Single substitutions in a minibinder against a YhbY family RNA-binding protein

Target, a YhbY family protein from Methanomicrobiales (possibly one domain of it): MNNDIFRDSIQDLRPTVWIGKQGCTDTIVEEIVQQLEKKKVIKVKCLRNTDVDPEDLARKAGAELAGVRGRTMILVKKRKN

Starting binder, 64 residues: SEETLIEALIYYMVNPPEKVKEVRKEIRKLKRYMRKHPNMSPKERRIAMSALKLLYNRLKEAQQ

Folding the sequences together gives this model.
Amino acid sequence: MNNDIFRDSIQDLRPTVWIGKQGCTDTIVEEIVQQLEKKKVIKVKCLRNTDVDPEDLARKAGAELAGVRGRTMILVKKRKN
Amino acid sequence: SEETLIEALIYYMVNPPEKVKEVRKEIRKLKRYMRKHPNMSPKERRIAMSALKLLYNRLKEAQQ
């Protein structure tokens, strides 16, 4: 089983969205939606003192929540069927 | 590129294709990518092979 390569791949993926003290705004959700239209997988990083619910964010963005590690989460484009 | 392969591996793990013809299509795409990039790095090759193994396992499941 290649669990190590999956974990390493998640670690190697660079964040493309940062959530700061203003939290999960509508603007950030829209940015995530737009990025997932172009990419299938993104990593979101929450800065220190950010109160973001990863499951709520994934739901708002229409994405699958693939994992949470520390202050990062992996969001995946939903399959159309 | 390495990022492209990383995205593919994660995507297949989380949202695997379910229908036989969809799985075969992704296998063909991945094999085509590997043929077009014969000089990919060892790391890229490991990621691609892991994705391919995942897709072949999915194919076996979809045929049951």
């Amino acid at each position: 089983m290649n669990n190590d390569i999956f974990r390493d791949s998640i670690q190697d993926l660079r964040p493309t969205v940062w959530i700061g003290k203003q939290g999960c705004t509508d603007t950030i959700v829209e940015e995530i939606v737009q990025q997932l239209e172009k990419k299938k997988v993104i990593k979101v990083k929450c800065l220190r003192n950010t109160d973001v619910d990863p499951e709520d964010l994934a739901r708002k963005a229409g994405a699958e929540l693939a994992g949470v590690r520390g202050r990062t989460m992996i969001l995946v484009k939903k399959r159309k069927n | 590129s390495e990022e492209t392969l990383i995205e593919a591996l994660i995507y297949y793990m989380v949202n695997p294709p379910e229908k036989v013809k969809e799985v075969r299509k992704e296998i063909r795409k991945l094999k085509r990518y590997m043929r077009k990039h014969p000089n990919m790095s060892p790391k890229e090759r490991r990621i691609a092979m892991s994705a391919l193994k995942l897709l072949y396992n999915r194919l076996k499941e979809a045929q049951q």

The site combines a helical face of the target (I5, F6, S9, I10, D12) and the adjoining L13 with strand residues V41, A66 and V76. Target lysines and an arginine (K39, K40, K77, R79) border this largely hydrophobic surface. The binder meets it mainly through helix 1 and the following loop, while its K43, in helix 3, forms a salt bridge with target D12.

All structures and binding effects here are computed predictions, and none has been measured. Each trial changes one binder residue in the parent sequence, meaning the best design at that point.

Trial 1. I6F replaces a helix 1 isoleucine that rests against target S9, D12 and L13. With this substitution, the binder is predicted to underperform the parent sequence. The complex cannot be modelled with confidence, so the new contacts are unknown. A rigid ring may suit this spot less well than a compact aliphatic side chain. I6 stays.

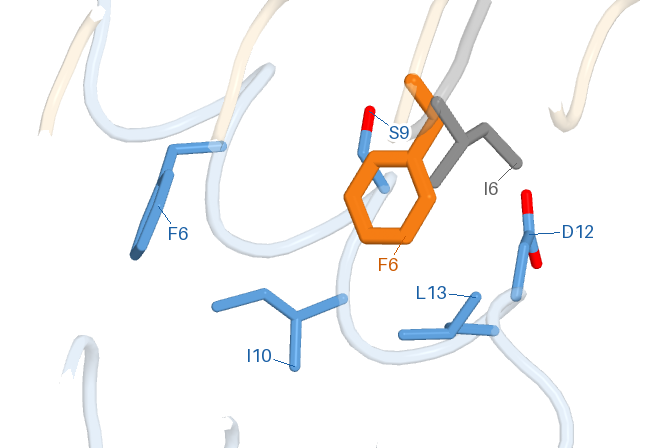
I6F beside target F6, S9, I10, D12 and L13, with the old side chain gray, the new one orange and target residues blue. In every panel, a dashed line is a polar contact in that particular model; the text goes by what most predictions agree on, which may be fewer bonds.

Trial 2. E3P alters a glutamate near the start of helix 1 that only grazes target K39. The predicted direction of binding is downward. Proline makes no lasting contact with the target, although binder N15 gains one with target R79. The contacts do not explain the loss, which may reflect proline's constraint on the backbone. E3 stays.

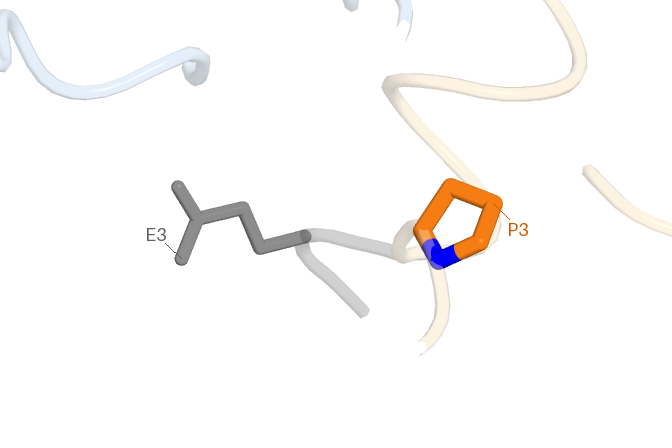
E3P, with the old binder laid onto the new pose and no target residue close enough to draw.

Trial 3. I6Y puts tyrosine in place of the isoleucine lying on target S9, D12 and L13. In the prediction, it seems to hurt binding severely. Again no reliable arrangement of the complex emerges. Ring bulk is a plausible cause, perhaps compounded by a hydroxyl that needs a hydrogen-bond partner. The substitution is dropped.

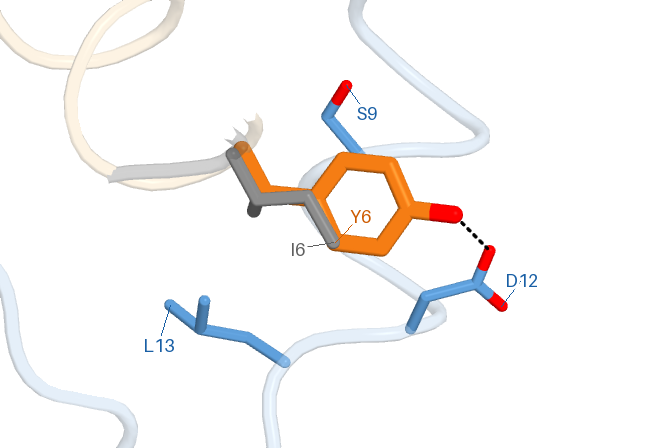
I6Y with target S9, D12 and L13.

Trial 4. E3A shortens the glutamate that brushes target K39. Evaluated against the parent sequence, it neither helps nor hurts predicted binding. Alanine has no consistent target contact, and binder N15 again meets target R79. The glutamate therefore seems dispensable, suggesting that the effect of E3P comes from proline itself. The parent sequence is unchanged.

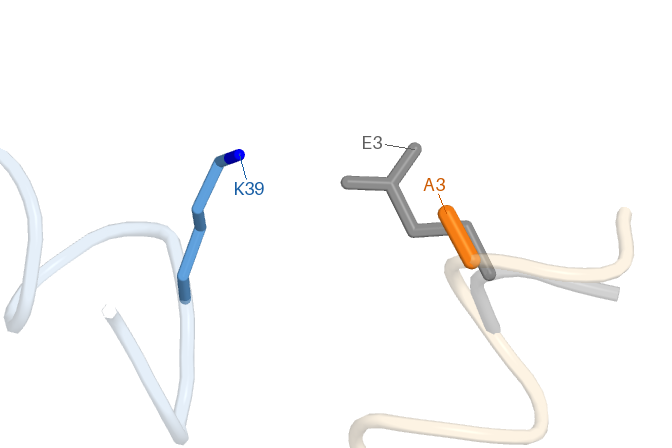
E3A with target K39.

Trial 5. V14I adds one carbon to a helix 1 valine seated on target A66 and V76. With it, the binder is expected to track the parent sequence closely. Isoleucine keeps both contacts, and binder N15 picks up target R79. This strand surface apparently accepts either β-branched side chain, with no benefit from the larger one. V14 is retained.

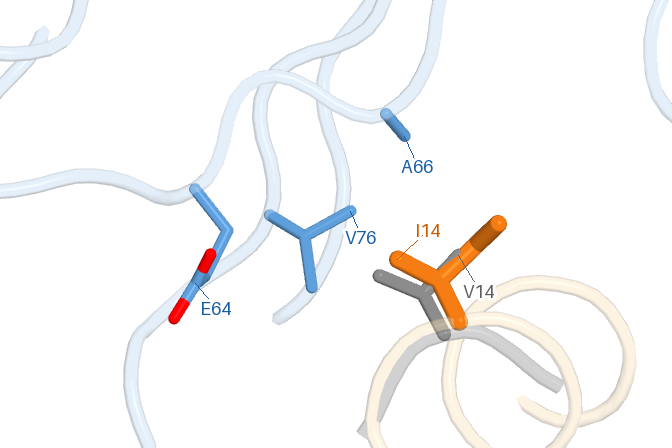
V14I with target E64, A66 and V76.

Trial 6. M13V replaces a helix 1 methionine that leans on target F6. Computed binding moves upward. Valine touches the same ring, so no new partner accounts for the gain. A short, branched side chain may cover F6 while giving up less freedom of movement than methionine. M13V joins the parent sequence.

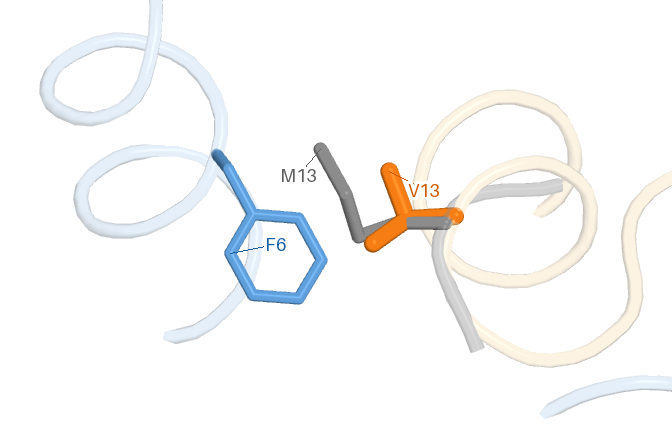
M13V with target F6.

Trial 7. N15Y changes a loop asparagine that hydrogen-bonds to the backbone of target K77, lies against target R79 and bonds to it through its own backbone. The substitution seems to weaken predicted binding. Tyrosine spreads over target E64, V76, K78 and R79, but both hydrogen bonds disappear. Binder Y11 also loses target K77, while binder E7 gains target V41. The broader packing probably fails to repay the lost polar contacts, and N15 stays.

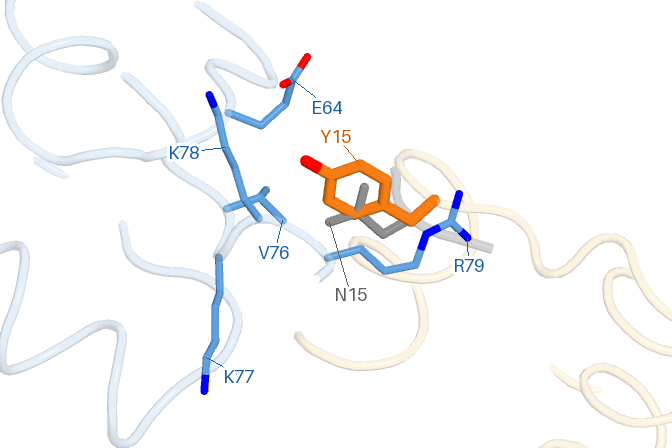
N15Y with target E64, V76, K77, K78 and R79.

Trial 8. L9I swaps a helix 1 leucine, in contact with target I5, for its isomer. On evaluation, it hurts modelled binding. Isoleucine still reaches I5, and binder E7, V14 and E22 gain contacts with target V41, E64 and R79 respectively, the last a salt bridge. These additions do not explain a loss. Branching nearer the backbone may fit this helical position less well. L9 is kept.

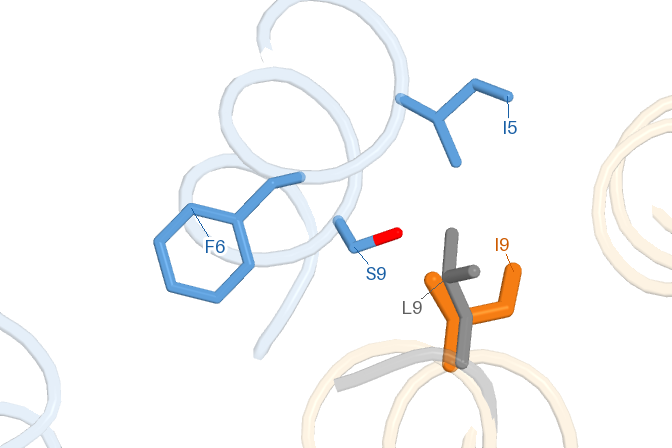
L9I with target I5, F6 and S9.

Trial 9. E7R reverses the charge of a helix 1 glutamate that forms a salt bridge with target K39. With this substitution, the binder is predicted to outbind the parent sequence by a wide margin. Arginine lies along target L13, K39 and V41 and hydrogen-bonds to the V41 backbone, and binder Y11 also gains contact with V41. Its long stem and hydrogen-bond donors likely outweigh both the lost salt bridge, which may be worth little near solvent, and the positive charge now beside K39. E7R is carried forward.

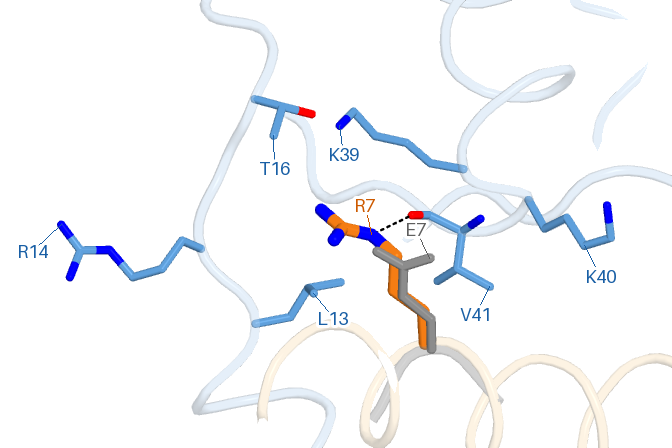
E7R with target L13, R14, T16, K39, K40 and V41.

Trial 10. I6F is now tested in the parent sequence carrying E7R + M13V, where I6 still meets target S9, D12 and L13. The predicted direction is downward. This time phenylalanine can be placed, and it touches the same residues. Binder E3 gains target L13, and binder E2 is no longer near the similarly charged target D12. The contacts show no clear defect, but the trials at this position together suggest a shape preference for isoleucine over rings. I6 remains.

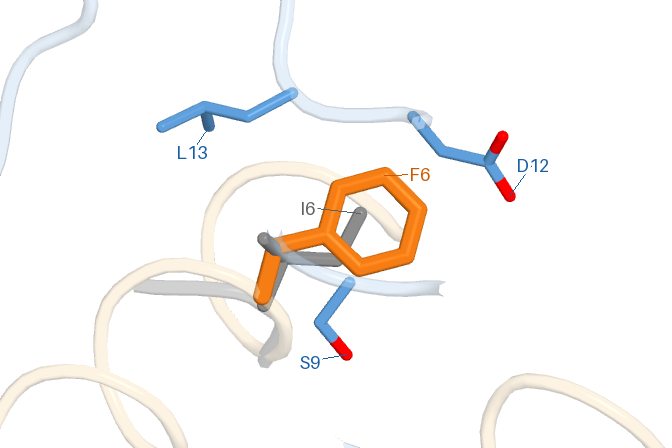
I6F with target S9, D12 and L13.

Trial 11. E18K reverses the charge of a loop residue with no persistent target contact. It seems neutral for predicted binding. Lysine likewise stays clear of the target, though binder Y11 gains target R79 and binder V14 gains target A66. The charge is probably too peripheral to matter, and the substitution is not adopted.

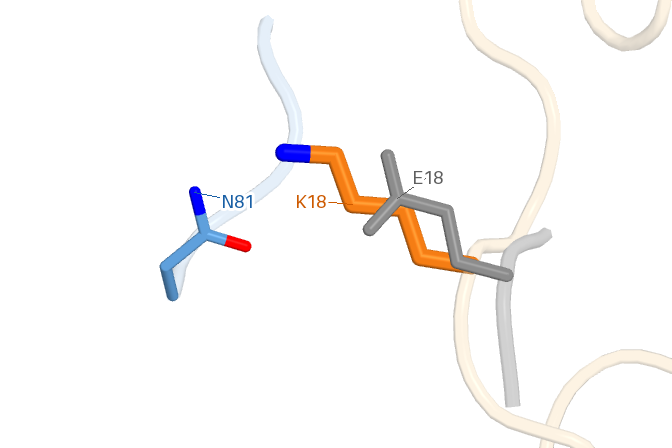
E18K with target N81.

Trial 12. E61K reverses a charge late in helix 3, outside the interface. Computed binding is neither helped nor hurt. Lysine finds no partner on the target, and a hydrogen bond from binder E3 to the backbone of target R14 is lost at no evident cost. Position 61 seems to play little part in recognition, and E61 stays.

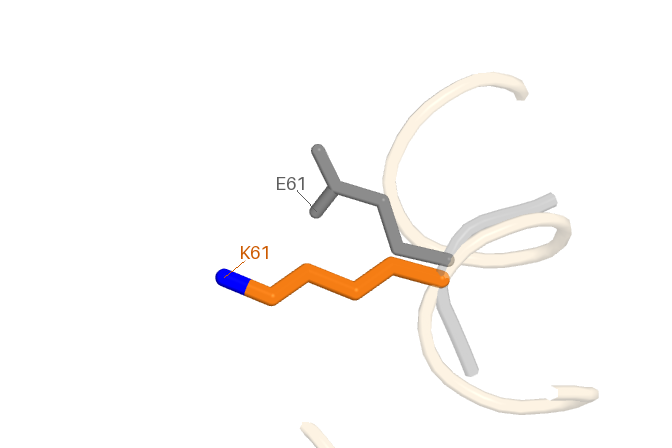
E61K, with no target residue near enough to draw.

Trial 13. V14L lengthens the valine that, in the current parent sequence, sits on target V76. With leucine there, the binder is expected to fall short of the parent sequence. The side chain leaves V76 for target F6. Binder R7 loses its packing against target V41, while binder Y11 gains target R79. Since isoleucine is tolerated, the likely issue is shape, with β-branching keeping the side chain on the strand. V14 is kept.

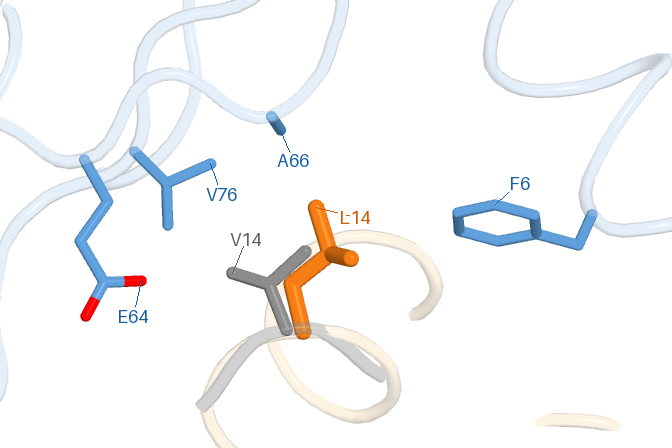
V14L with target F6, E64, A66 and V76.

Trial 14. N15Q adds one methylene to the asparagine hydrogen-bonded to the backbone of target K77 and, through its own backbone, to target R79. Predicted binding moves upward. Glutamine gives up the K77 bond but keeps the main-chain bond to R79, adds one to the R79 backbone and nestles against target V76, K78 and R79. Binder Y11 and V14 also gain target R79 and A66 respectively. Unlike tyrosine, the longer amide appears to add packing while still hydrogen-bonding. N15Q enters the parent sequence.

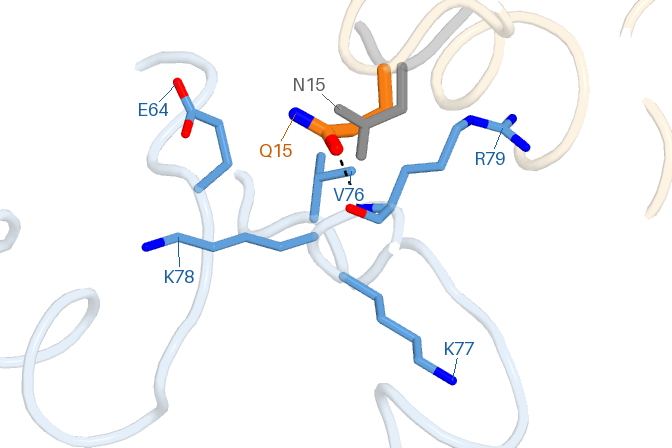
N15Q with target E64, V76, K77, K78 and R79.

Trial 15. E3S replaces the glutamate, which now skims target D12, L13 and R14. It appears neutral in the binding prediction. Serine holds no regular target contact, and as with alanine, this suggests that the side chain contributes little. E3 is retained.

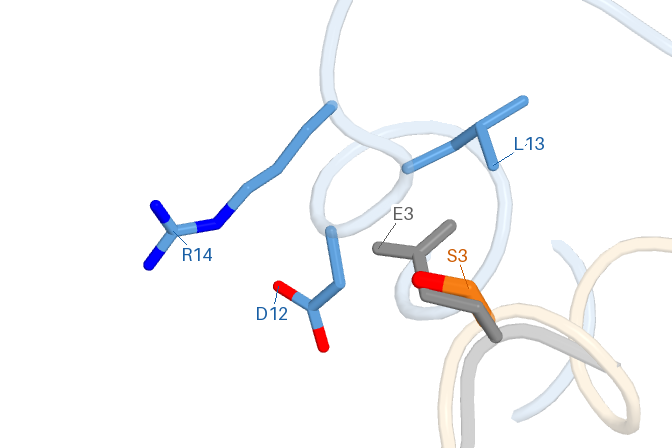
E3S with target D12, L13 and R14.

Trial 16. R46I makes a hydrophobic residue of a helix 3 arginine that has only marginal contact with target I5. Evaluation shows neither a gain nor a loss in modelled binding. Isoleucine settles against I5, but binder L9 loses its own contact there. One hydrophobic contact may simply replace another, and R46 stays.

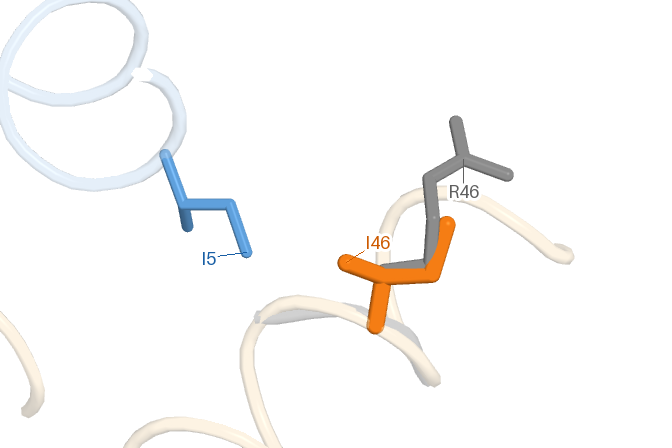
R46I with target I5.

Trial 17. P17A removes a loop proline that lies against target R79. With this substitution, the binder is predicted to fall far below the parent sequence. Alanine does not hold the contact, and helix 1 changes partners. Binder R7 loses target L13, binder L9 moves from target I5 to F6, and binder E2 leaves target D12. Binder E3 and I6 gain target L13 and I10 respectively. Such widespread change suggests that proline both supports R79 and braces the loop that helps position the helix. P17 is kept.

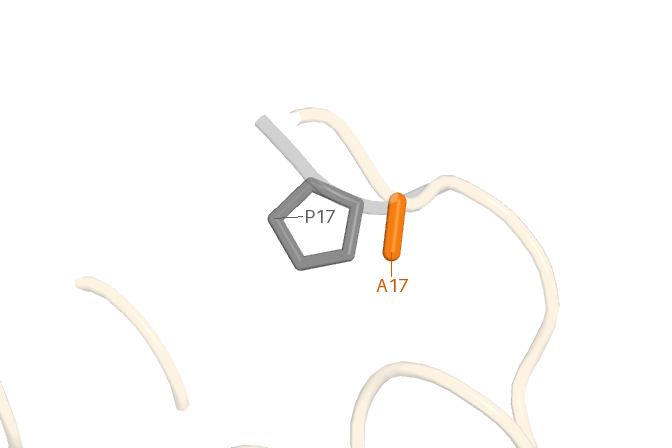
P17A, with the old binder laid onto the new pose and no target residue within drawing range.

Trial 18. S50N enlarges a helix 3 serine that touches target I5. Predicted binding is essentially unchanged. Asparagine keeps that contact, while binder I47 gains target I5 and binder V14 gains target F6. This edge of the site seems to accept either small polar residue, and the substitution is not adopted.

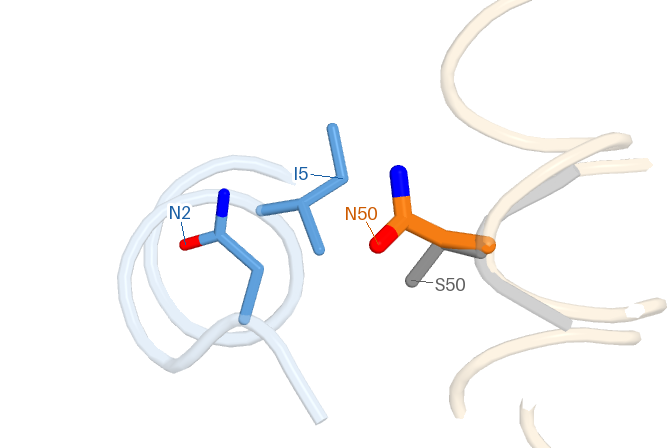
S50N with target N2 and I5.

The best design overall carries E7R + M13V + N15Q. Its interface is modelled with confidence, and it is predicted to bind far better than the starting binder.

Final binder: SEETLIRALIYYVVQPPEKVKEVRKEIRKLKRYMRKHPNMSPKERRIAMSALKLLYNRLKEAQQ

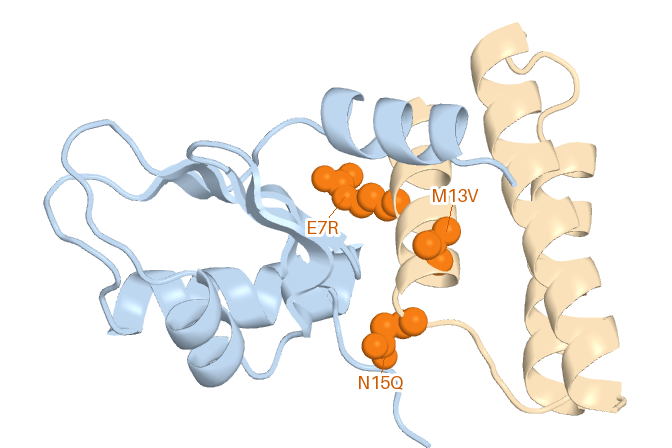
The whole final complex, with the target pale blue, the binder pale orange and the side chains that differ from the start as orange spheres.

For this target, the predictions favor a helix with closely fitted aliphatic side chains. These are isoleucine at binder position 6 against target S9, D12 and L13, leucine at 9 against I5, valine at 13 against F6, and valine or isoleucine at 14 against A66 and V76. Binder I10, Y11 and K43 also contribute contacts, though no trial tests them.

Around this core, the predictions favor side chains that both pack and hydrogen-bond to the target backbone: arginine at binder position 7 for target V41, and glutamine at 15 for target R79. Proline at 17 completes the contact with R79. The substitutions tried at 18, 46, 50 and 61 make little predicted difference, as do alanine and serine at 3.

The predictions argue against aromatic rings at 6, tyrosine at 15, proline at 3, alanine at 17, isoleucine at 9 and leucine at 14. On this surface, side-chain shape and backbone hydrogen bonds appear to be better guides than added bulk or simple charge pairing.